Student: The target is a peptidyl-prolyl cis-trans isomerase from Actinomycetota: MSLPTITRDANGAPSVDFTGAVKPDALVVEVLETGDGPEVQEGQSITVHYAGWLWDGAKFDASWDRGEPISFGLARGSLIEGWVDGLAGVPVGSKVLLSVPPEKGHGQRSMGPIPGGSTLVFAIDILAAQ

The starting minibinder has 84 residues: GISEKVIKLAEELEKNPEKNQEILTKIFKLLKEKFKDNPELFNRAKKATTLQNAYFYIYPLSDEELKEKIKEFKEFIEELLKMQ

This is the structural model for those sequences.
Amino acid sequence: MSLPTITRDANGAPSVDFTGAVKPDALVVEVLETGDGPEVQEGQSITVHYAGWLWDGAKFDASWDRGEPISFGLARGSLIEGWVDGLAGVPVGSKVLLSVPPEKGHGQRSMGPIPGGSTLVFAIDILAAQ
Amino acid sequence: GISEKVIKLAEELEKNPEKNQEILTKIFKLLKEKFKDNPELFNRAKKATTLQNAYFYIYPLSDEELKEKIKEFKEFIEELLKMQ
């Protein structure tokens, strides 16, 4: 039993199916497709498309909904810890599925539609690193 | 008009940050219509709304920092609306 299943539409936008999935207690990183680029390193700026869901299947954001990738500095204090820990060492061009436990996300704090204590699922396509 | 609706929604976002996703979805749809014939302004609107959502979900920002980002977002959108 593992993470939810990802399928993609013609534009590469992911949909998630939680059937049979079991919510992990810890950060889980699954590389769905390994890219050909250099490994992402902490301290780099990464450019991604991402989508995020609660474990009940509710989507809270997706860069695909606007057709606009976004860049982040991959550094402690700049992003939630699950992204830093989960993406460092992953080759550019990879497609990644993360399960981020609350202690590596937002903890017990509610964030808009995200209740406190939530485990978050992210699908992340790493497009570039600089 | 569309500009007035967007400005009201941005004011609502400032007062109700917990509704960030709901309000930004409405703002984005209106900005898409407003700037349908101006790709440069639409591209700036896309980047701004994408970044504002990221501040809520991907960045570890405090409540005070989030309020400041919402204020900056509102000011930026108001400037974009003046350019058309």
């Amino acid at each position: 039993m593992s993470l939810p299943t990802i399928t993609r539409d013609a534009n590469g936008a992911p949909s998630v199916d939680f059937t049979g999935a079991v919510k992990p207690d810890a950060l889980v990183v699954e590389v769905l497709e390994t890219g050909d680029g250099p490994e992402v390193q902490e301290g780099q700026s990464i450019t991604v498309h991402y989508a995020g869901w609660l474990w009940d299947g509710a989507k809270f954001d997706a860069s695909w909904d606007r057709g606009e990738p976004i860049s982040f500095g991959l550094a402690r204090g700049s992003l939630i810890e699950g992204w830093v820990d989960g993406l460092a060492g992953v080759p550019v061009g990879s497609k990644v599925l993360l399960s981020v436990p609350p202690e590596k996300g937002h903890g017990q704090r509610s964030m808009g539609p995200i209740p406190g204590g939530s485990t978050l699922v992210f699908a992340i396509d790493i497009l570039a690193a600089q | 008009g569309i500009s007035e609706k967007v400005i009201k929604l941005a004011e609502e976002l400032e007062k109700n940050p917990e509704k960030n996703q709901e309000i930004l979805t409405k703002i984005f749809k209106l900005l898409k219509e407003k700037f349908k014939d101006n790709p440069e302004l639409f591209n700036r609107a896309k980047k701004a709304t994408t970044l504002q959502n990221a501040y809520f979900y991907i960045y570890p920002l405090s409540d005070e920092e989030l309020k400041e980002k919402i204020k900056e977002f509102k000011e930026f959108i108001e400037e974009l609306l003046k350019m058309q």

What does the site look like?

Tutor: The target's Tyr50, Phe72, Trp83 and Phe122 form an aromatic pocket around binder Ile58. Nearby lie a charged patch (target Asp61, Arg66 and Glu68) and loops carrying target Ser78 to Ile80 and Arg109 to Ile114. The binder meets these mainly with its third helix and the following loop. All structures and binding effects here are computed predictions, not measurements.

Student: Round 1 is N53S. Binder Asn53 rests against target Asp61 and hydrogen-bonds to it. What happens?

Tutor: The substitution is predicted to be advantageous and enters the working design. Ser53 keeps the hydrogen bond, perhaps with less crowding.

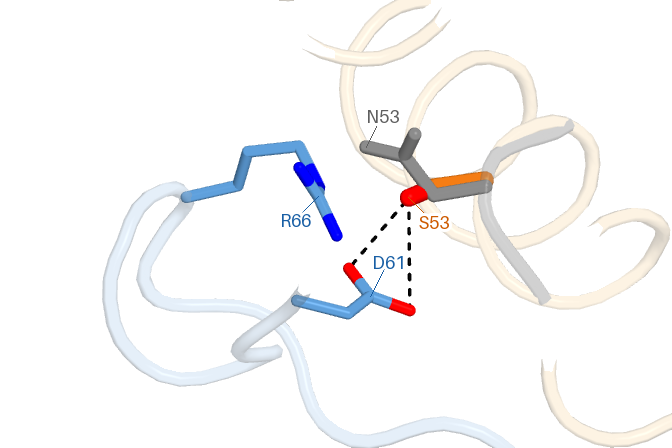
N53S, with the old side chain gray, the new one orange, and target Asp61 and Arg66 blue. Dashes in these pictures mark polar contacts in a single prediction; the text follows the consensus of the predictions, so the two can differ.

Student: What about T50K? Binder Thr50 hydrogen-bonds to target Arg66 and touches Ile70.

Tutor: It is predicted to be severely damaging. No reliable pose emerges, but a long, positive side chain plausibly sits badly beside that arginine.

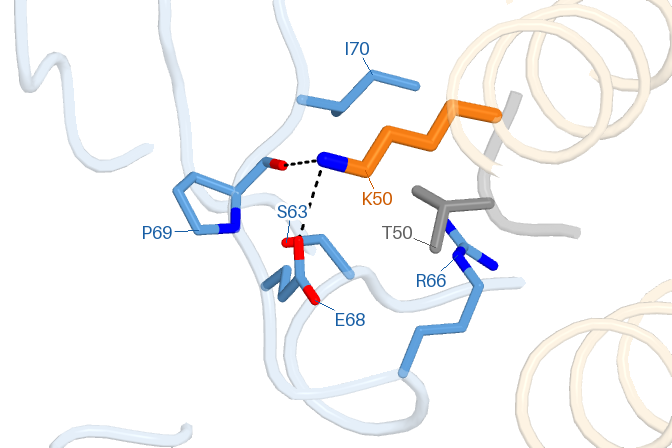
T50K beside target Arg66, Glu68 and Ile70.

Student: Round 3 pairs Q21R with P60I. Binder Gln21 touches target Phe60, and Pro60 lies against target Ser78 and Leu79.

Tutor: The pair is predicted to be very damaging. The binder's placement becomes uncertain, and this round cannot separate the two effects.

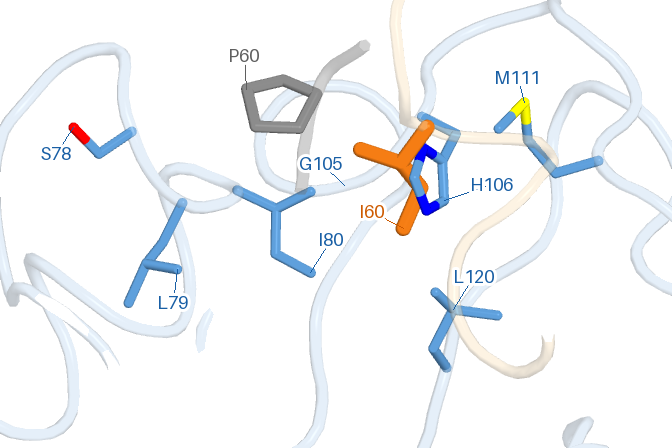
P60I laid onto the earlier design's pose, near target Ser78, Leu79 and Ile80.

Student: And K46Y? Binder Lys46 forms a salt bridge with target Glu68.

Tutor: A strongly damaging effect is predicted, with no dependable pose. Tyrosine cannot supply the positive charge, and its ring may also fit poorly.

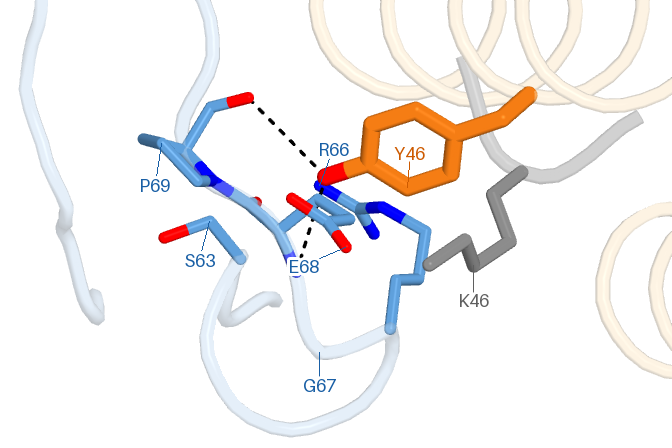
K46Y near target Arg66, Gly67 and Glu68.

Student: Binder Lys47 also pairs with target Glu68. How does K47A fare?

Tutor: It is predicted to be damaging. Ala47 hardly reaches the glutamate, so the lost salt bridge is the likely cost.

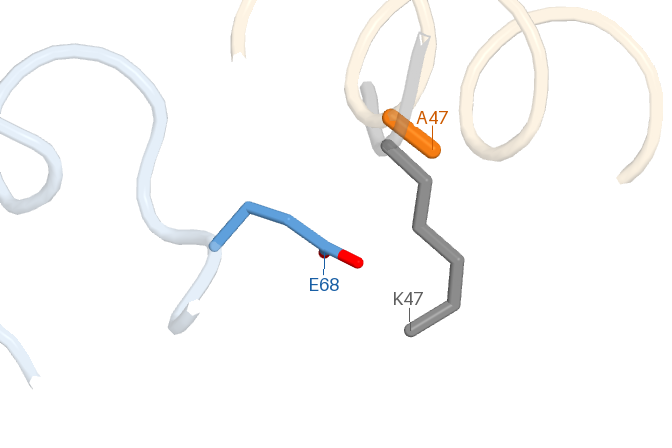
K47A beside target Glu68.

Student: Round 6 combines Y57H and I58T. Binder Tyr57 lies against target Phe60, Asp61, Pro113 and Ile114, while Ile58 occupies the pocket.

Tutor: Together they are predicted to be damaging. His57 adds hydrogen bonds to target Asp61 and the Phe60 backbone, and Thr58 keeps the pocket contacts. Burying a hydroxyl among aromatic rings may outweigh those gains, though neither substitution is isolated.

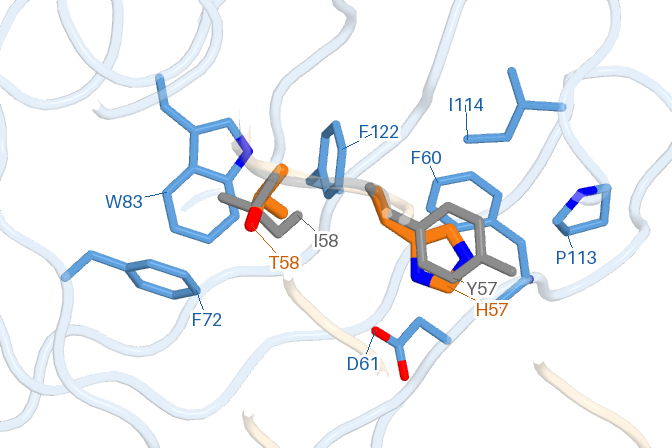
Y57H and I58T among target Phe60, Asp61, Phe72 and Trp83.

Student: What of T50V with I58K, changing the threonine at target Arg66 and the isoleucine in the pocket?

Tutor: That is predicted to be highly damaging, and the pose is unresolved. Valine lacks the hydrogen-bonding hydroxyl, and lysine would bring charge into a hydrophobic hollow. Either could be responsible.

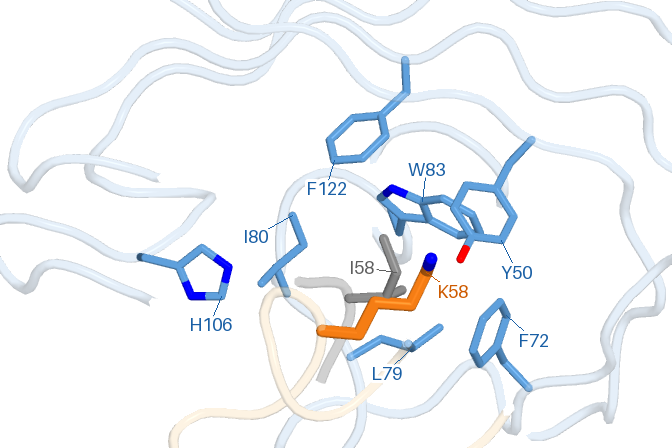
I58K with target Tyr50, Phe72, Trp83 and Phe122.

Student: Round 8 brings F28Q and K46R. Binder Phe28 leans on target Arg66, and Lys46 pairs with target Glu68.

Tutor: The prediction is a damaging change. Gln28 hydrogen-bonds to the target's Arg66 backbone and Arg46 keeps its salt bridge, but binder Lys47 loses its own. The larger arginine may be displacing its neighbour, although Gln28 could contribute.

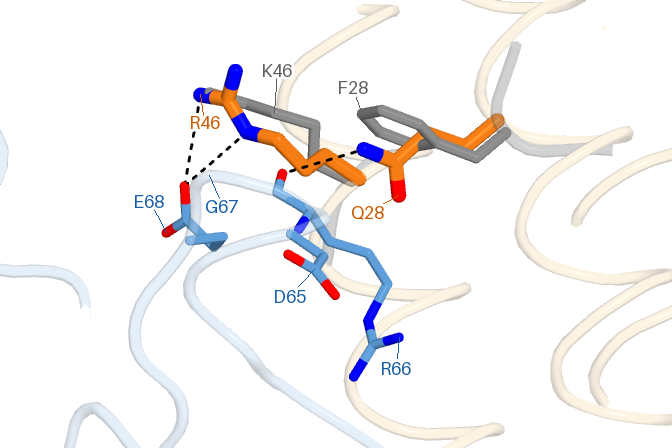
K46R and F28Q around target Arg66 and Glu68.

Student: And N20Q with T49Y? Binder Asn20 only grazes target Gly112 and Pro113, as Thr49 does target Arg66.

Tutor: They are predicted to be severely damaging. No trustworthy pose remains, and such faint original contacts do not explain why.

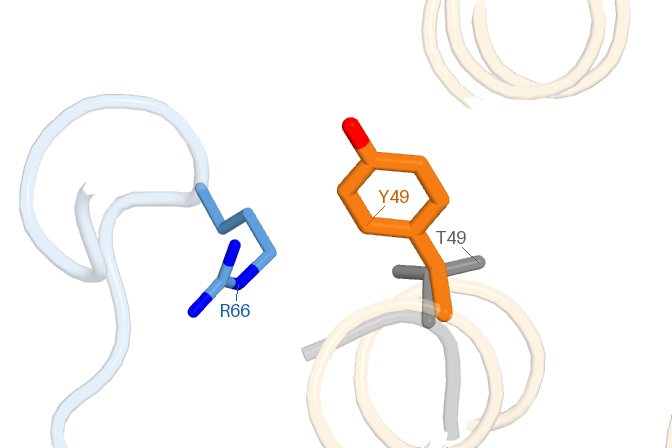
T49Y beside target Arg66.

Student: Round 10 is Q21L with D63E. Binder Gln21 touches target Phe60, and Asp63 forms a salt bridge with target Arg109.

Tutor: This is predicted to be damaging. Both new side chains scarcely meet their partners. Glutamate keeps the charge but loses the bridge, suggesting that geometry matters too.

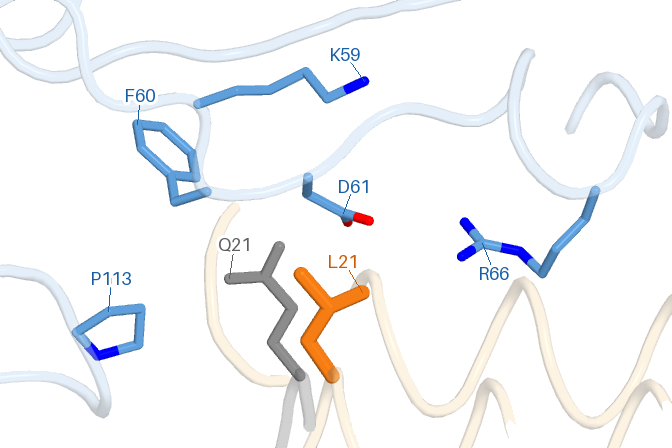
Q21L near target Lys59, Phe60 and Pro113.

Student: How about Y57R with L61Y? Besides the packing of binder Tyr57, its backbone hydrogen-bonds to target His106, and that of Leu61 to target Arg109.

Tutor: They are predicted to be very damaging, leaving no convincing pose. Added charge at binder position 57 or bulk at 61 might be the cause.

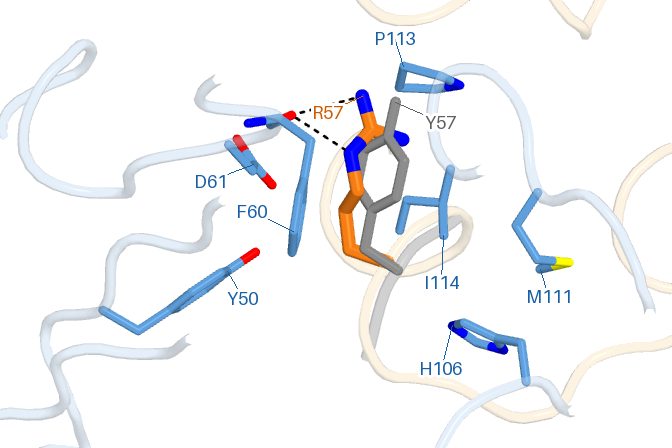
Y57R among target Phe60, Asp61, His106 and Ile114.

Student: And L61I alone, at that same backbone contact with target Arg109?

Tutor: It is predicted to be damaging. The hydrogen bond survives, binder Phe56 gains contact with target Met111 and Gly112, and binder Tyr59 leaves target Leu79. Branching close to the backbone may shift the loop.

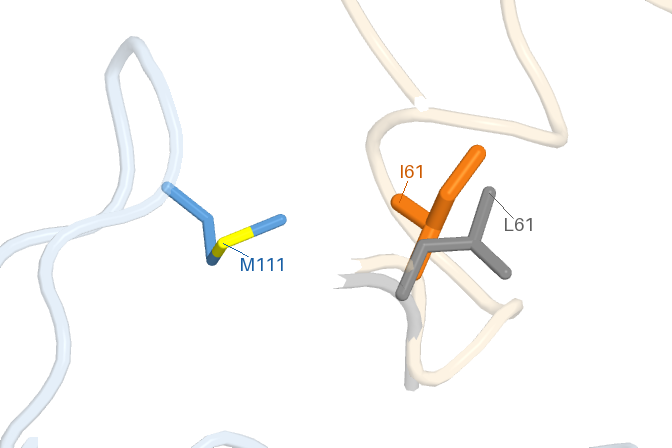
L61I beside target Met111.

Student: Round 13 pairs Y59F and P60K. Binder Tyr59 touches target Phe72 and Leu79, and Pro60 touches target Ser78 and Leu79.

Tutor: The pair is predicted to be strongly advantageous, and both join the working design. Phe59 keeps its partners, while Lys60 makes a backbone-to-backbone hydrogen bond with target Ser78 and lies along Leu79 and Ile80. Binder Ala54 loses touch with target Phe72. Proline has no backbone NH to donate, so replacing it may explain the gain, though Phe59 could share the credit.

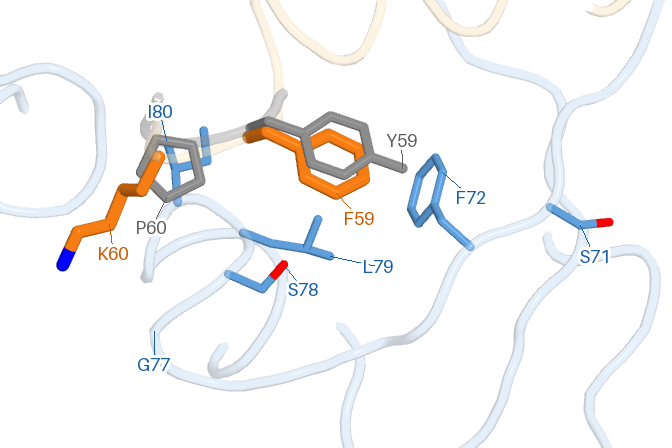
Y59F and P60K against target Phe72, Ser78, Leu79 and Ile80.

Student: What about T50S with S53E? Binder Thr50 contacts target Arg66 and Ile70, and Ser53 hydrogen-bonds to target Asp61.

Tutor: A damaging result is predicted. Ser50 keeps its hydrogen bond but loses target Ile70. Glu53 gains a salt bridge to target Arg66 while putting negative charge near Asp61. Lost packing and repulsion could both count.

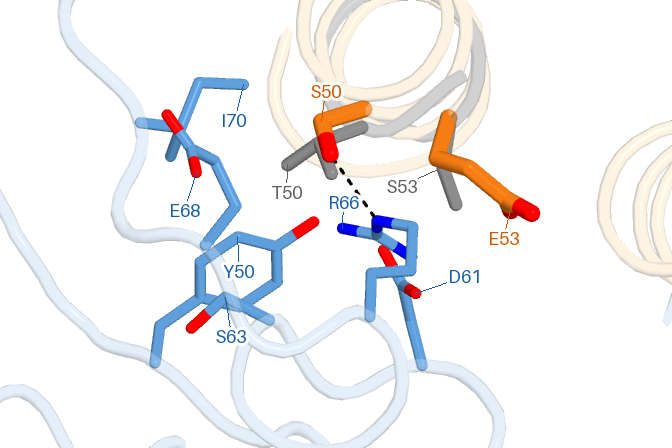
T50S and S53E near target Asp61, Arg66 and Ile70.

Student: Round 15 is Q21R alone. Binder Gln21 now touches target Phe60 and Pro113.

Tutor: It is predicted to be tolerated, essentially neutral, and the working design keeps glutamine. Arg21 pairs with target Asp65 but approaches the positive Lys59, and those effects may cancel. This points toward P60I as the problem in round 3, although the background has since changed.

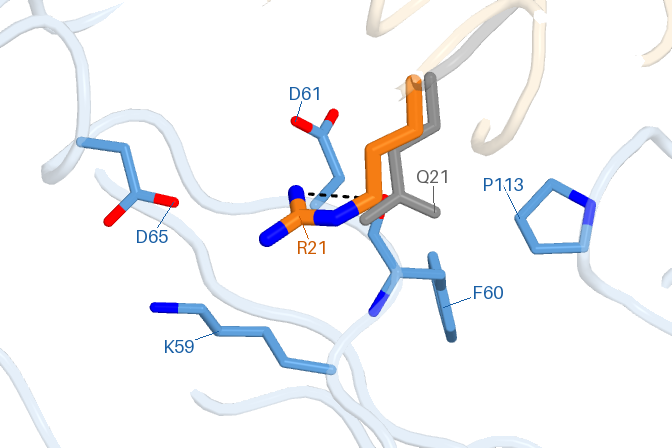
Q21R near target Lys59, Phe60 and Asp65.

Student: And F28Y with T50I? Both original residues touch target Arg66, the threonine with a hydrogen bond.

Tutor: They are predicted to be highly damaging. Tyr28 hydrogen-bonds to the target's Arg66 backbone, while Ile50 touches target Arg66, Glu68 and Ile70 without a hydrogen bond. Every variant replacing Thr50 fares worse, which casts suspicion there without clearing Tyr28.

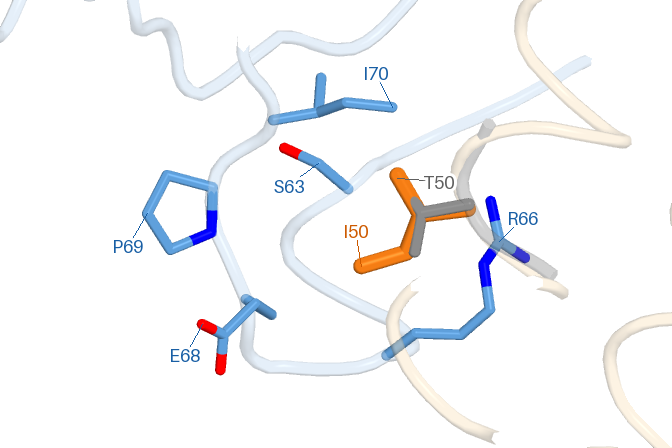
T50I among target Arg66, Glu68 and Ile70.

Student: Round 17 combines T49I and Y57T. Binder Thr49 just brushes target Arg66, and Tyr57 spans target Phe60, Asp61, Pro113 and Ile114.

Tutor: This is predicted to be advantageous, and the working design takes both. Ile49 now rests on target Arg66, taking over that packing from binder Thr50. Thr57 gives up target Pro113 but hydrogen-bonds to Asp61, and binder Leu66 meets target Met111. The new packing, the new bond or both may help.

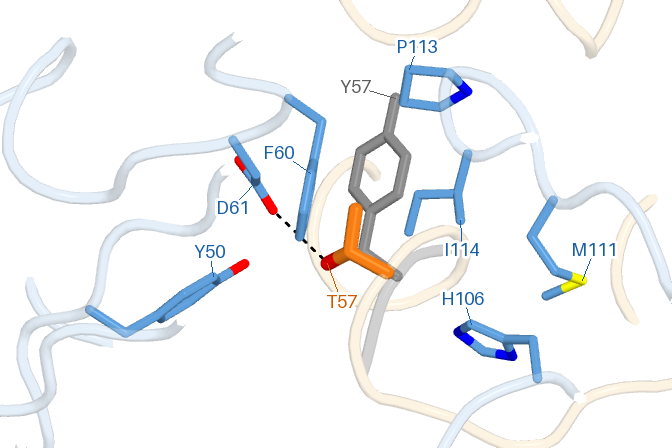
Y57T among target Phe60, Asp61, His106 and Ile114.

Student: What does I58Q do to the isoleucine's fit in the aromatic pocket?

Tutor: The substitution is predicted to be damaging. Gln58 retains the backbone hydrogen bond to target Ile80 but loses Phe72 and Phe122. A polar amide probably suits this lining less well.

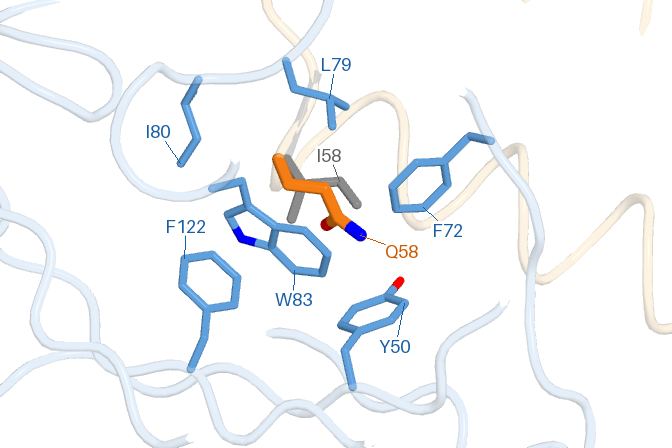
I58Q with target Tyr50, Phe72, Trp83 and Phe122.

Student: Which design comes out best overall?

Tutor: The one carrying T49I, N53S, Y57T, Y59F and P60K, a set predicted to be strongly advantageous over the start, with a confidently modelled interface: GISEKVIKLAEELEKNPEKNQEILTKIFKLLKEKFKDNPELFNRAKKAITLQSAYFTIFKLSDEELKEKIKEFKEFIEELLKMQ

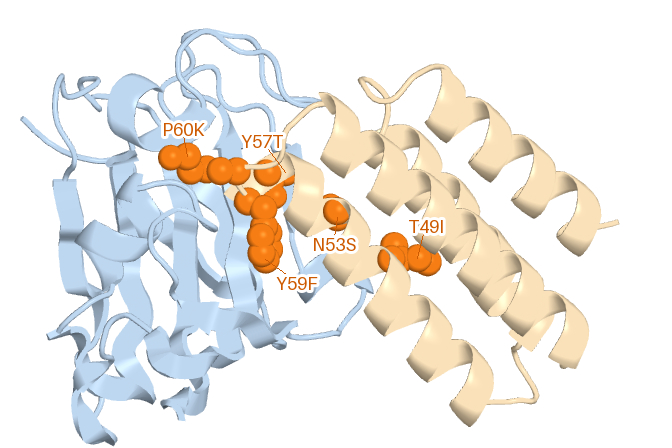
The final complex, with the target pale blue, the binder pale orange and the substituted side chains as orange spheres.

Student: So what does this target want from a binder?

Tutor: The predictions favor hydrophobic Ile58 in the aromatic pocket, followed by Phe59 against target Phe72 and Leu79, Lys60 with its backbone bonded to target Ser78, and leucine at 61. They favor small hydroxyl side chains at binder positions 53 and 57 for target Asp61, and Ile49 and Thr50 for target Arg66. Binder Lys46 and Lys47 complement target Glu68, as binder Asp63 does target Arg109.

They disfavor polar side chains in the pocket, loss of either lysine facing Glu68, replacement of Thr50, and probably negative charge beside target Asp61. Preferences drawn only from paired substitutions remain the least certain.